# Changing an antibody Fv at its interface with a DUF1330 protein

The target, a DUF1330 domain-containing protein from Actinomycetes: MAAYVISEVEILNQTLADEYRRLAEASIHRYGGRYVVRGAQPEPVEGAWPPGRRLVIVEFPDMDRAKEWYASPEYAEALKMRQSALDRRLLFAEGLPE

The starting antibody Fv: VH: QVQLQESGPGLVKPSETLSLTCTVSGFSIDFAFIHWVRQAPGKGLEWLGVIIGDGFPLYNTPFTSRLTISVDTSKNQFSLKLSSVTAADTAVYYCARLWDFAFDHWGQGTLVTVSS VL: EIVLTQSPDFQSVTPKEKVTITCRASQSVDNKLHWYQQKPDQSPKLLIKHTNQLQSGIPSRFSGSGSGTDFTLTINSLEAEDAATYYCQQNFRYPFTFGQGTKLEIK

Folding the sequences together gives this model.
Amino acid sequence: MAAYVISEVEILNQTLADEYRRLAEASIHRYGGRYVVRGAQPEPVEGAWPPGRRLVIVEFPDMDRAKEWYASPEYAEALKMRQSALDRRLLFAEGLPE
Amino acid sequence: QVQLQESGPGLVKPSETLSLTCTVSGFSIDFAFIHWVRQAPGKGLEWLGVIIGDGFPLYNTPFTSRLTISVDTSKNQFSLKLSSVTAADTAVYYCARLWDFAFDHWGQGTLVTVSS
Amino acid sequence: EIVLTQSPDFQSVTPKEKVTITCRASQSVDNKLHWYQQKPDQSPKLLIKHTNQLQSGIPSRFSGSGSGTDFTLTINSLEAEDAATYYCQQNFRYPFTFGQGTKLEIK
Repeated sequence: MAAYVISEVEILNQTLADEYRRLAEASIHRYGGRYVVRGAQPEPVEGAWPPGRRLVIVEFPDMDRAKEWYASPEYAEALKMRQSALDRRLLFAEGLPE
Repeated sequence: QVQLQESGPGLVKPSETLSLTCTVSGFSIDFAFIHWVRQAPGKGLEWLGVIIGDGFPLYNTPFTSRLTISVDTSKNQFSLKLSSVTAADTAVYYCARLWDFAFDHWGQGTLVTVSS
Repeated sequence: EIVLTQSPDFQSVTPKEKVTITCRASQSVDNKLHWYQQKPDQSPKLLIKHTNQLQSGIPSRFSGSGSGTDFTLTINSLEAEDAATYYCQQNFRYPFTFGQGTKLEIK
């Protein structure tokens, strides 16, 4: 079953966010992840969505690969700047069987 | 200034649970991952697992059913529990910081002997 | 799981000589191969990361080389204090693994 890493982000520092994204993208691809939504400004149809909040969704082959990515030394390099670069909520969700 | 220190009982009976604590200082645990590694007497190093976030563990495959790693961020403490121990679990247990792709700081290690 | 096999298991060496220790991975680990030194009753100490990057505070007589599956730790002019066990370690993929170790003793 595919796994989805879902992030709601607000950019705090554009320069650091650009560096974070470059490192994060490289680590995601290395662990078999692919972006399915990358920083889109959602259109709220029902309910409120904070202005400026963006949505990121990454698909991994399974939950074990997503966990391995998050724990990876490669992603740890991006994490060094994450708190300064952006404010986020991060969720892992298991998808349906393919 | 970076320091890691393992602590816990040195003797554990077979079939019981081994329980250890790693206390860290000199760096923010928000930016570095603490791993557990053990070494049987006269043997090599064996990676056990890591915990990231507030309870997101990754364990070495042979230990997935017996190992629990946890963190108490308010105390800068990491815990390791290994259930159903046997003599094969006798080892020096280390905690180590992963920083810049490698284990750059290690605790002093604590010997745990499994013996009746 | 990626198995790391070191050679030799043990070597008796003379001070001032060049010592070479090898580490062979069962599959490519790119450059994610690191070397540690462990003296008796001590914790491991990081020597080299990313195959060839010398850790701060480590003497320049230590060096590393290789890529993919074949890696080498070299001590160019052995000193008595280098008597220890040496381990390679990969973190290219979980689970992280170590080589079985190479013990160096002084003749």

The site was largely helical, running from target Lys67 to Gln83, with Arg30 and Phe92 also taking part. It mixed nonpolar target residues, such as Ala71, Pro73 and Leu79, with charged ones, such as Glu68, Glu74, Glu77 and Lys80.

Binder residues are labelled VH or VL and numbered sequentially along each chain. All structures and binding effects here were computed, not measured, and may be mistaken.

## VH Asp30Ser + VH Phe31Gly + VH Phe101Tyr

In the starting design, VH Asp30 grazed target Gln83, VH Phe31 lay against Lys80 and Gln83, and VH Phe101 covered Pro73, Glu74 and Glu77. With these changes, predicted binding went up, and the candidate became the running best.

VH Ser30 hydrogen-bonded to target Gln83, VH Gly31 made no lasting contact, and VH Tyr101 kept the old ring's partners. The ring at VH 31 was evidently dispensable, although no single change could be credited with the gain.

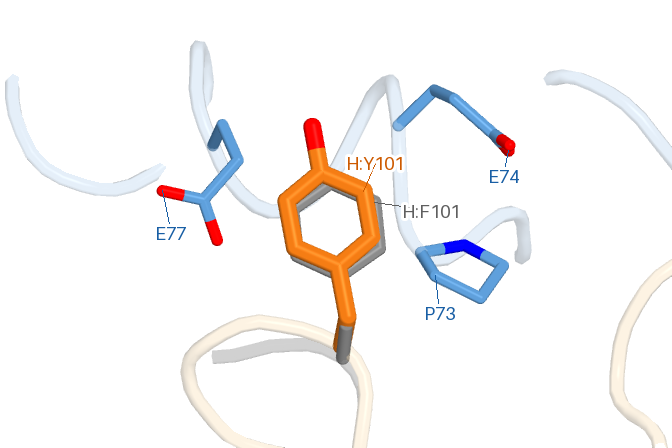
VH Phe101Tyr, with the old side chain in gray, the new one in orange, and target Pro73, Glu74 and Glu77 in blue. Throughout, dashed lines are the polar contacts of just the one model drawn; only those that persist from model to model count as bonds in the text.

## VH Ser30Arg + VL Asn91Asp

VH Ser30 was hydrogen-bonded to target Gln83, and VL Asn91 rested on target Pro73. The predicted effect on binding was essentially no change, and neither substitution was kept.

VH Arg30 found no steady partner, while VL Asp91, similar in shape to asparagine, stayed on the proline. VL Lys32 now touched target Arg30, where added packing may have been offset by repulsion between positive charges.

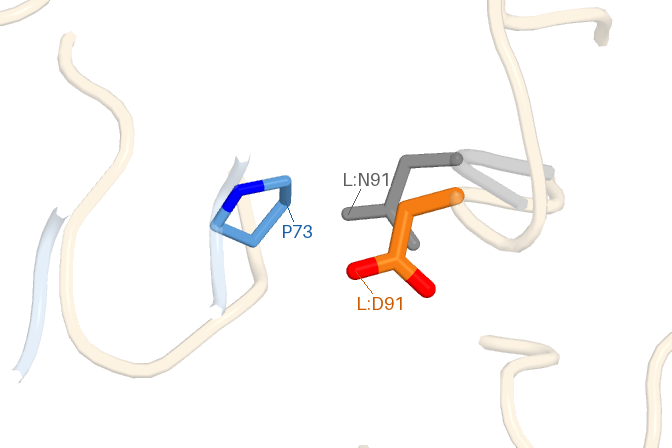
VL Asn91Asp beside target Pro73.

## VH Leu58Val + VH Leu98Val

VH Leu58 touched target Ala71, and VH Leu98, in CDR-H3, touched target Pro73. Introducing the valines was predicted to lower binding sharply, so both leucines stayed.

The candidate could not be placed reliably on the target. Valine is shorter than leucine and may have fallen short of these nonpolar surfaces, though either change could have caused the loss.

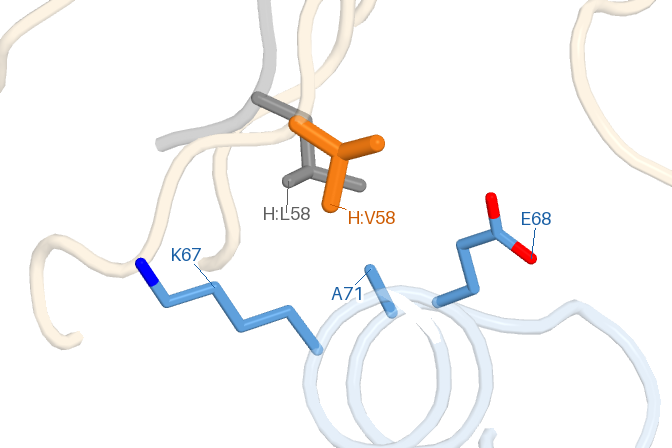
VH Leu58Val near target Lys67, Glu68 and Ala71.

## VH Leu98Ile + VL Phe96Leu

VH Leu98 and VL Phe96 converged on target Pro73. With both replaced, modelled affinity decreased greatly relative to the running best, which was retained.

No dependable bound structure emerged. Both changes preserved hydrophobicity, which suggested that shape also mattered around the proline.

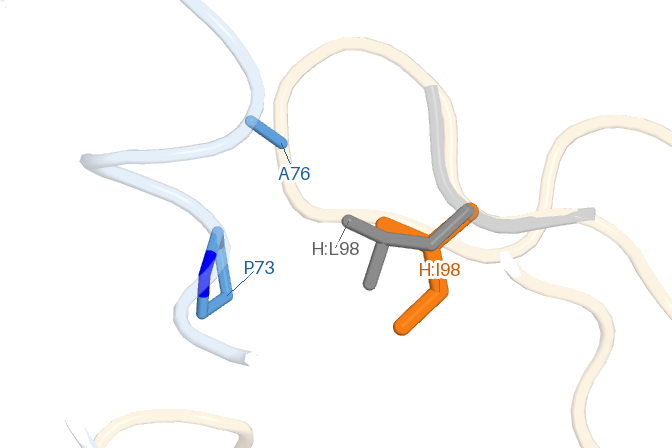
VH Leu98Ile overlaid on the earlier pose, with target Pro73 and Ala76.

## VH Phe33Met + VH Asp100Trp

VH Phe33 lay across target Ala71, Ala76 and Leu79, while VH Asp100 formed a salt bridge with target Lys80, close to the like-charged Glu77. Once changed, the binder was expected to grip far more loosely than the running best, and it was set aside.

Its position on the target was uncertain. Losing a flat ring, losing the salt bridge or crowding by tryptophan could each have contributed.

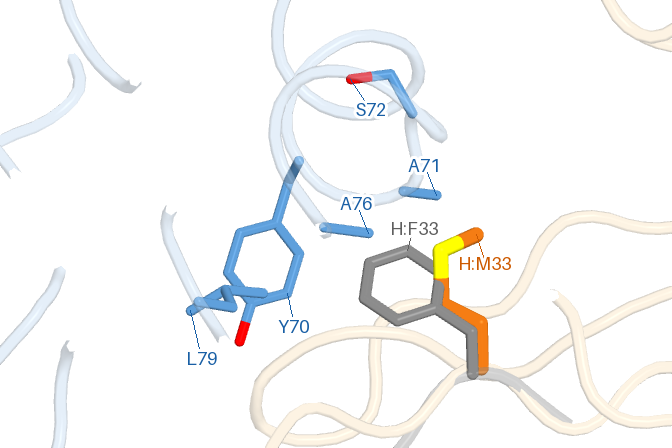
VH Phe33Met overlaid on the earlier pose, with target Tyr70, Ala71, Ala76 and Leu79.

## VH Asp54Asn + VL Tyr94Phe

VH Asp54 had no persistent contact. VL Tyr94, in CDR-L3, leaned on target Glu68 and Ala71, with backbone-mediated hydrogen bonds to both. For predicted binding, the pair was beneficial, and both changes were carried forward.

VH Asn54 remained unengaged. VL Phe94 gave up the hydrogen bonds but touched target Ser72 as well as Glu68 and Ala71. Removing the hydroxyl may have let the ring settle better, though the removal of a negative charge at VH 54 could also have helped.

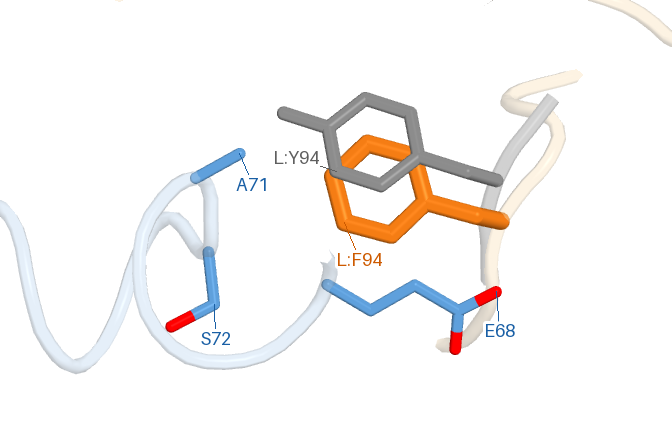
VL Tyr94Phe beside target Glu68, Ala71 and Ser72.

## VH Val50Leu + VH Leu98Pro

VH Val50 only brushed target Ala71, whereas VH Leu98 sat against target Pro73. Computed binding went down steeply, and the running best stood.

The complex had no trustworthy arrangement. Proline restricts the backbone and might have distorted CDR-H3 while removing leucine's contact; the larger residue at VH 50 might also have lacked room.

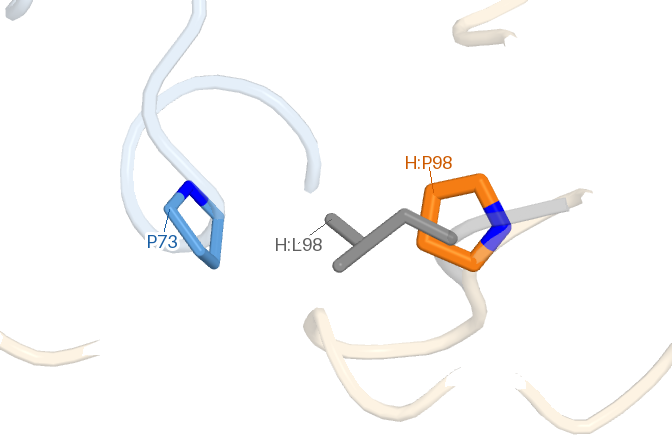
VH Leu98Pro overlaid on the earlier pose, with target Pro73.

## VL Phe94Tyr

VL Phe94 contacted target Glu68, Ala71 and Ser72. The binding prediction for restoring its hydroxyl was a loss, so phenylalanine was kept.

VL Tyr94 regained a hydrogen bond to the backbone of target Ala71 but left Ser72. This isolated change showed that phenylalanine was itself preferred here. A hydroxyl must shed water to enter an interface, and its new bond may not have repaid that cost.

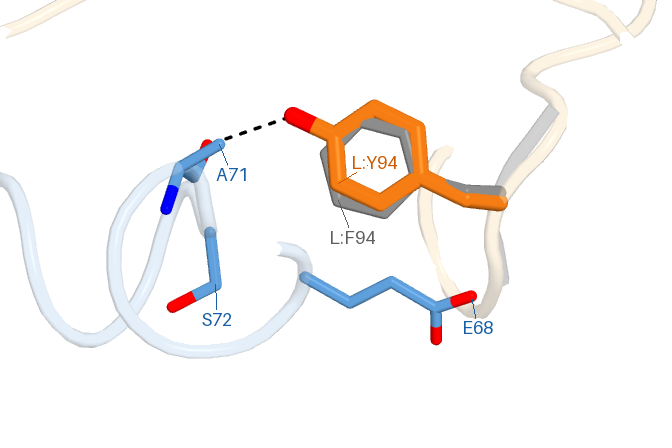
VL Phe94Tyr beside target Glu68, Ala71 and Ser72.

## VH Ile52Leu + VH Phe56Asn

In CDR-H2, VH Ile52 met target Lys67, Tyr70 and Ala71, and VH Phe56 met target Lys67 and Phe92. Introducing both changes was predicted to lower binding greatly, and neither was kept.

No reliable binding geometry was found. Small, polar asparagine probably could not replace the ring's broad surface, and leucine's different branching may have added to the damage.

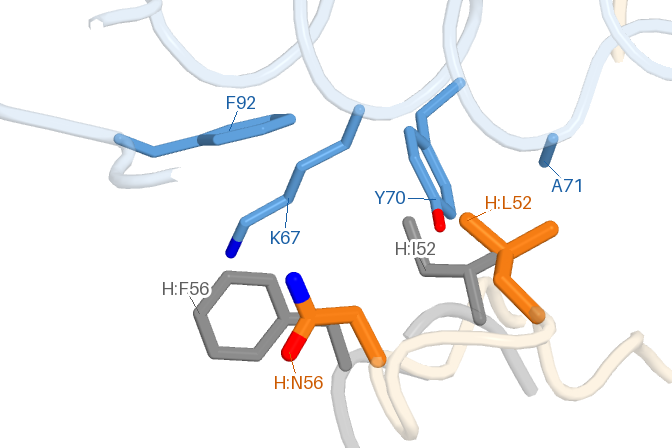
VH Ile52Leu + VH Phe56Asn overlaid on the earlier pose, with target Lys67, Tyr70, Ala71 and Phe92.

## VH Phe33Thr + VL Asn91Tyr

VH Phe33 pressed against target Tyr70, Ala71 and Leu79, and VL Asn91 bordered target Pro73. This candidate's modelled affinity fell far below that of the running best, and it was dropped.

Its placement was too uncertain to reveal contacts. Threonine may have left a gap where the ring had been, or tyrosine may have overfilled the space beside the proline.

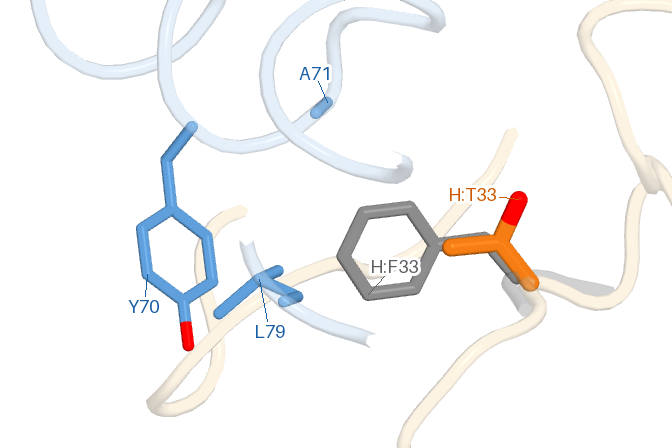
VH Phe33Thr overlaid on the earlier pose, with target Tyr70, Ala71 and Leu79.

## VH Ile52Leu

VH Ile52 spanned target Lys67, Tyr70 and Ala71. With this change alone, the binder was expected to grip more loosely than the running best, so isoleucine stayed.

VH Leu52 reached only target Tyr70. Since the residues are isomers, the likely cause was shape: moving the branch point appeared to draw the side chain away from its other partners.

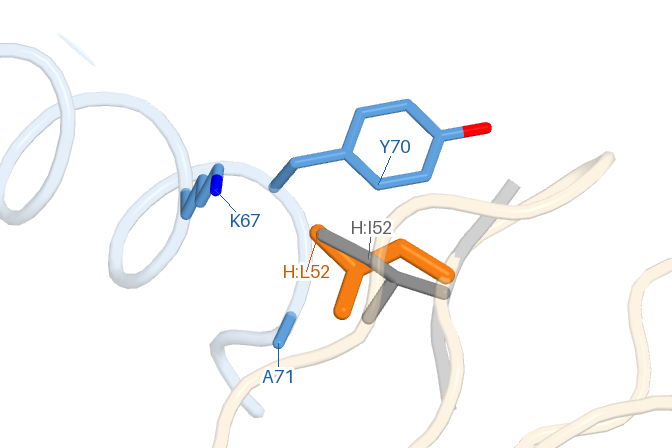
VH Ile52Leu among target Lys67, Tyr70 and Ala71.

## VH Ser30Asp + VL Phe94Tyr

In the running best, VH Ser30 hydrogen-bonded to the backbone of target Leu79, and VL Phe94 covered target Glu68, Ala71 and Ser72. For predicted binding, returning both to their starting residues was harmful, and the pair was discarded.

VH Asp30 lost the bond and merely skimmed target Gln83. VL Tyr94 again traded target Ser72 for a bond to the Ala71 backbone. Because tyrosine had been unfavorable alone, the aspartate's share remained unclear.

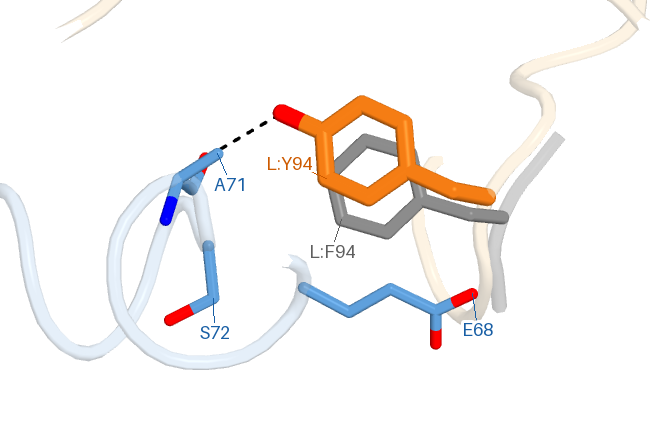
VL Phe94Tyr with target Glu68, Ala71 and Ser72.

## VL Phe94Asp

Here a small acid replaced the ring that lay on target Glu68, Ala71 and Ser72. Predicted binding went down heavily, and VL Phe94 was retained.

The candidate had no credible placement. Aspartate removed the aromatic surface and would have brought negative charge near target Glu68, both plausible penalties.

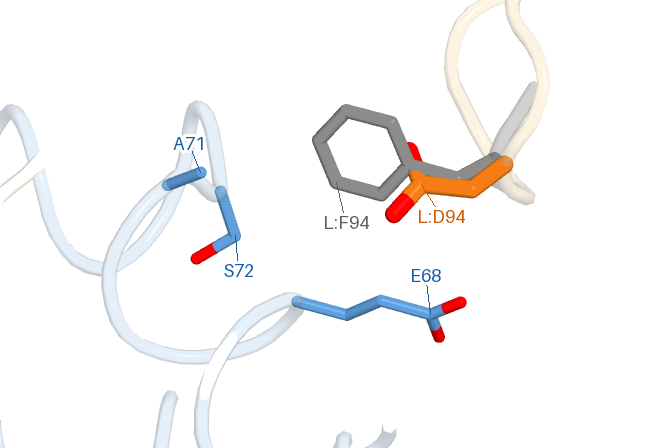
VL Phe94Asp overlaid on the earlier pose, with target Glu68, Ala71 and Ser72.

## VH Ile52Met + VH Phe56Trp

VH Ile52 adjoined target Lys67, Tyr70 and Ala71, while VH Phe56 bridged target Lys67 and Phe92. The binding prediction was no appreciable change, and the running best remained.

VH Met52 held target Tyr70 and Ala71, and VH Trp56 held only Lys67. Flexible methionine preserved the alanine contact that leucine had lost, and tryptophan still supplied a ring, which may explain why the pair was tolerated.

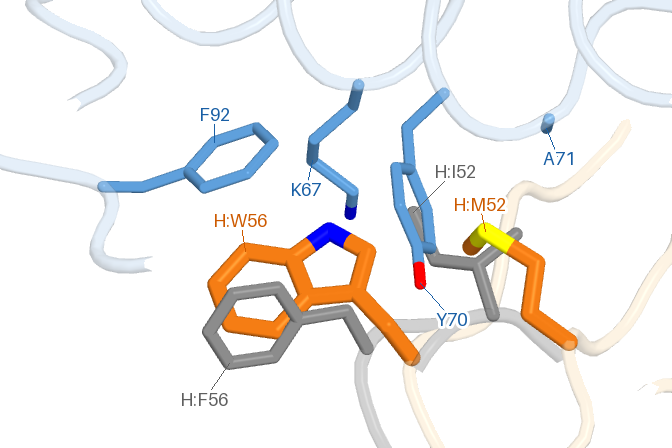
VH Ile52Met + VH Phe56Trp with target Lys67, Tyr70, Ala71 and Phe92.

## VL Lys32Arg + VL Phe92Ala

VL Lys32 scarcely reached target Glu74. VL Phe92 lay against target Arg30 and made a backbone hydrogen bond to it. Modelled affinity increased relative to the running best, and both changes were adopted.

VL Arg32 touched target Glu74 and formed a salt bridge with it, despite the nearby positive charge of target Arg30. VL Ala92 only grazed target Arg30 and Tyr31, while the unchanged VL Asp30 gained a salt bridge to that arginine. Better charge pairing probably outweighed the lost ring, but the two changes were not separated.

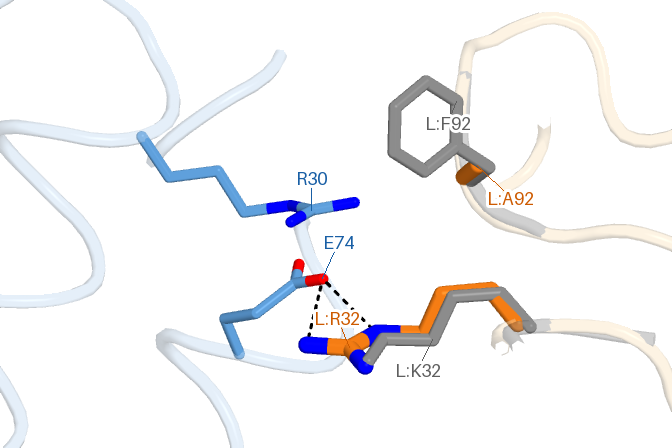
VL Lys32Arg + VL Phe92Ala near target Arg30 and Glu74.

## VH Phe33Tyr

VH Phe33, in CDR-H1, occupied the nonpolar patch of target Ala71, Ala76 and Leu79. Introducing tyrosine was predicted to raise binding, and this candidate became the running best.

VH Tyr33 kept those contacts and added a hydrogen bond to the backbone of target Tyr70. Elsewhere, VL Ala92 gained a backbone hydrogen bond to target Arg30, and VL Arg32 lost its packing against target Glu74 but kept the salt bridge. Unlike at VL 94, the hydroxyl seemed to find a partner without disturbing the ring's fit.

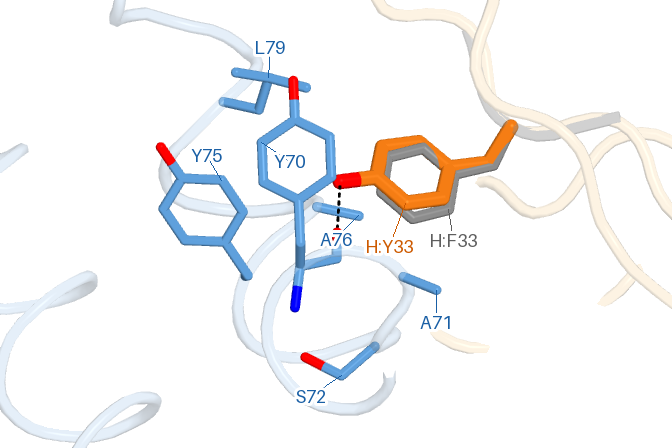
VH Phe33Tyr among target Tyr70, Ala71, Ala76 and Leu79.

## VH Leu98Ile

VH Leu98 still rested on target Pro73. Once it became isoleucine, the binder was expected to hold the target more loosely than the running best, and leucine was kept.

VH Ile98 made no sustained contact. Branching nearer the backbone probably put its bulk out of reach of the proline, consistent with the losses in every earlier candidate that replaced this leucine.

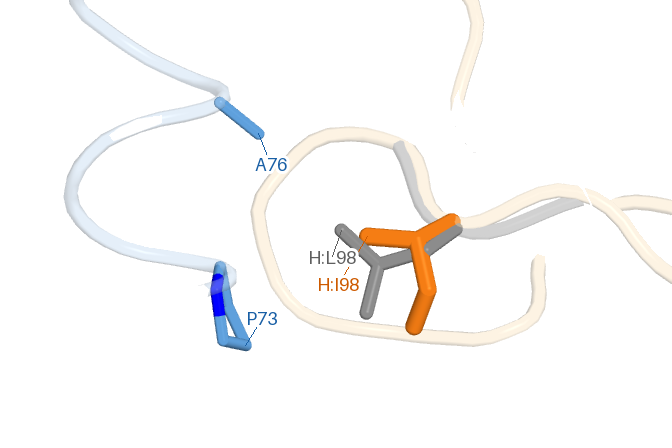
VH Leu98Ile near target Pro73 and Ala76.

## VH Leu58Tyr + VH Asp100Glu + VL Phe94Tyr

VH Leu58 and VL Phe94 shared target Glu68 and Ala71, with the ring also touching Ser72. VH Asp100 paired with target Lys80 near Glu77. For predicted binding, the combination was largely inconsequential, and it was not adopted.

VH Tyr58 extended its contacts to target Asp64 and Lys67, hydrogen-bonding to Asp64. VH Glu100 lost the salt bridge, and VL Tyr94 exchanged target Ser72 for its former hydrogen bonds. VH Ile52 also left target Ala71, and VL Arg93 approached the like-charged target Arg65. Gains at VH 58 may have balanced losses elsewhere.

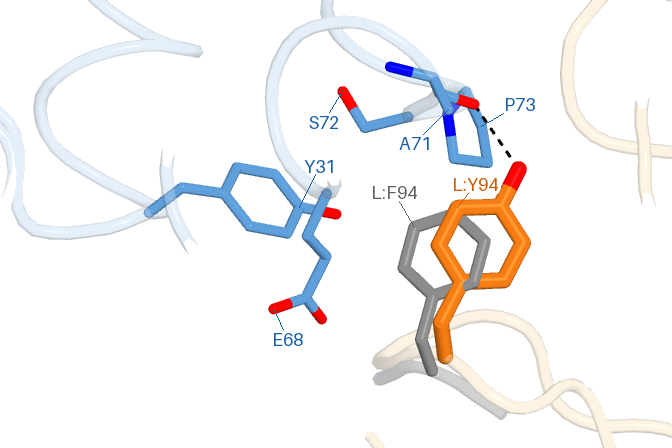
VL Phe94Tyr with target Tyr31, Glu68, Ala71, Ser72 and Pro73.

## The accumulated changes

The overall best carried VH Asp30Ser + Phe31Gly + Phe33Tyr + Asp54Asn + Phe101Tyr and VL Lys32Arg + Phe92Ala + Tyr94Phe. It was predicted to bind far better than the starting design, with a confidently modelled interface.

Its sequence: VH: QVQLQESGPGLVKPSETLSLTCTVSGFSISGAYIHWVRQAPGKGLEWLGVIIGNGFPLYNTPFTSRLTISVDTSKNQFSLKLSSVTAADTAVYYCARLWDYAFDHWGQGTLVTVSS VL: EIVLTQSPDFQSVTPKEKVTITCRASQSVDNRLHWYQQKPDQSPKLLIKHTNQLQSGIPSRFSGSGSGTDFTLTINSLEAEDAATYYCQQNARFPFTFGQGTKLEIK

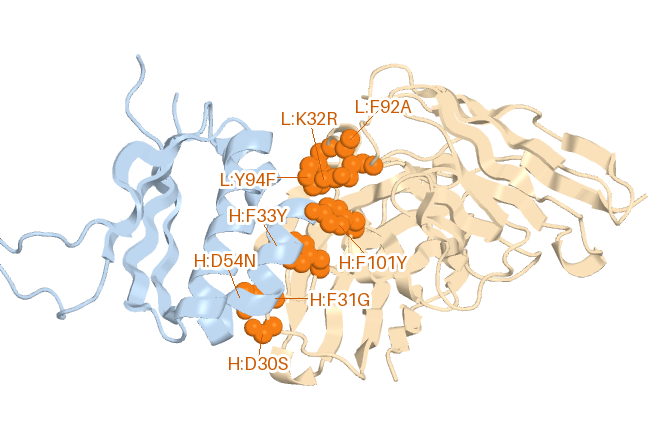
The final complex, with the target in pale blue, the binder in pale orange and side chains that differ from the start as orange spheres.

## What the predictions favored

The predictions favored closely fitted side chains around target Ala71 and Pro73. VH Leu98, VH Tyr101, VL Asn91 and VL Phe96 surrounded the proline, while VH Tyr33, VH Ile52, VH Leu58 and VL Phe94 covered the alanine. Single changes gave the firmest preferences: leucine at VH 98, isoleucine over leucine at VH 52, a hydrogen-bonding tyrosine at VH 33, and phenylalanine at VL 94.

Around this core, the favored design kept an aromatic ring at VH 56 and set VH Trp99 against target Lys80. It also paired opposite charges: VH Asp100 with target Lys80, VL Arg32 with target Glu74, and VL Asp30 with target Arg30. Small residues sufficed at VH 30, VH 31 and VL 92. None of these outer features was tested alone.

The predictions argued against an acid at VL 94, against combinations that shrank the core's hydrophobic side chains, and against treating leucine and isoleucine as interchangeable. An added hydrogen bond appeared most useful where the existing packing survived.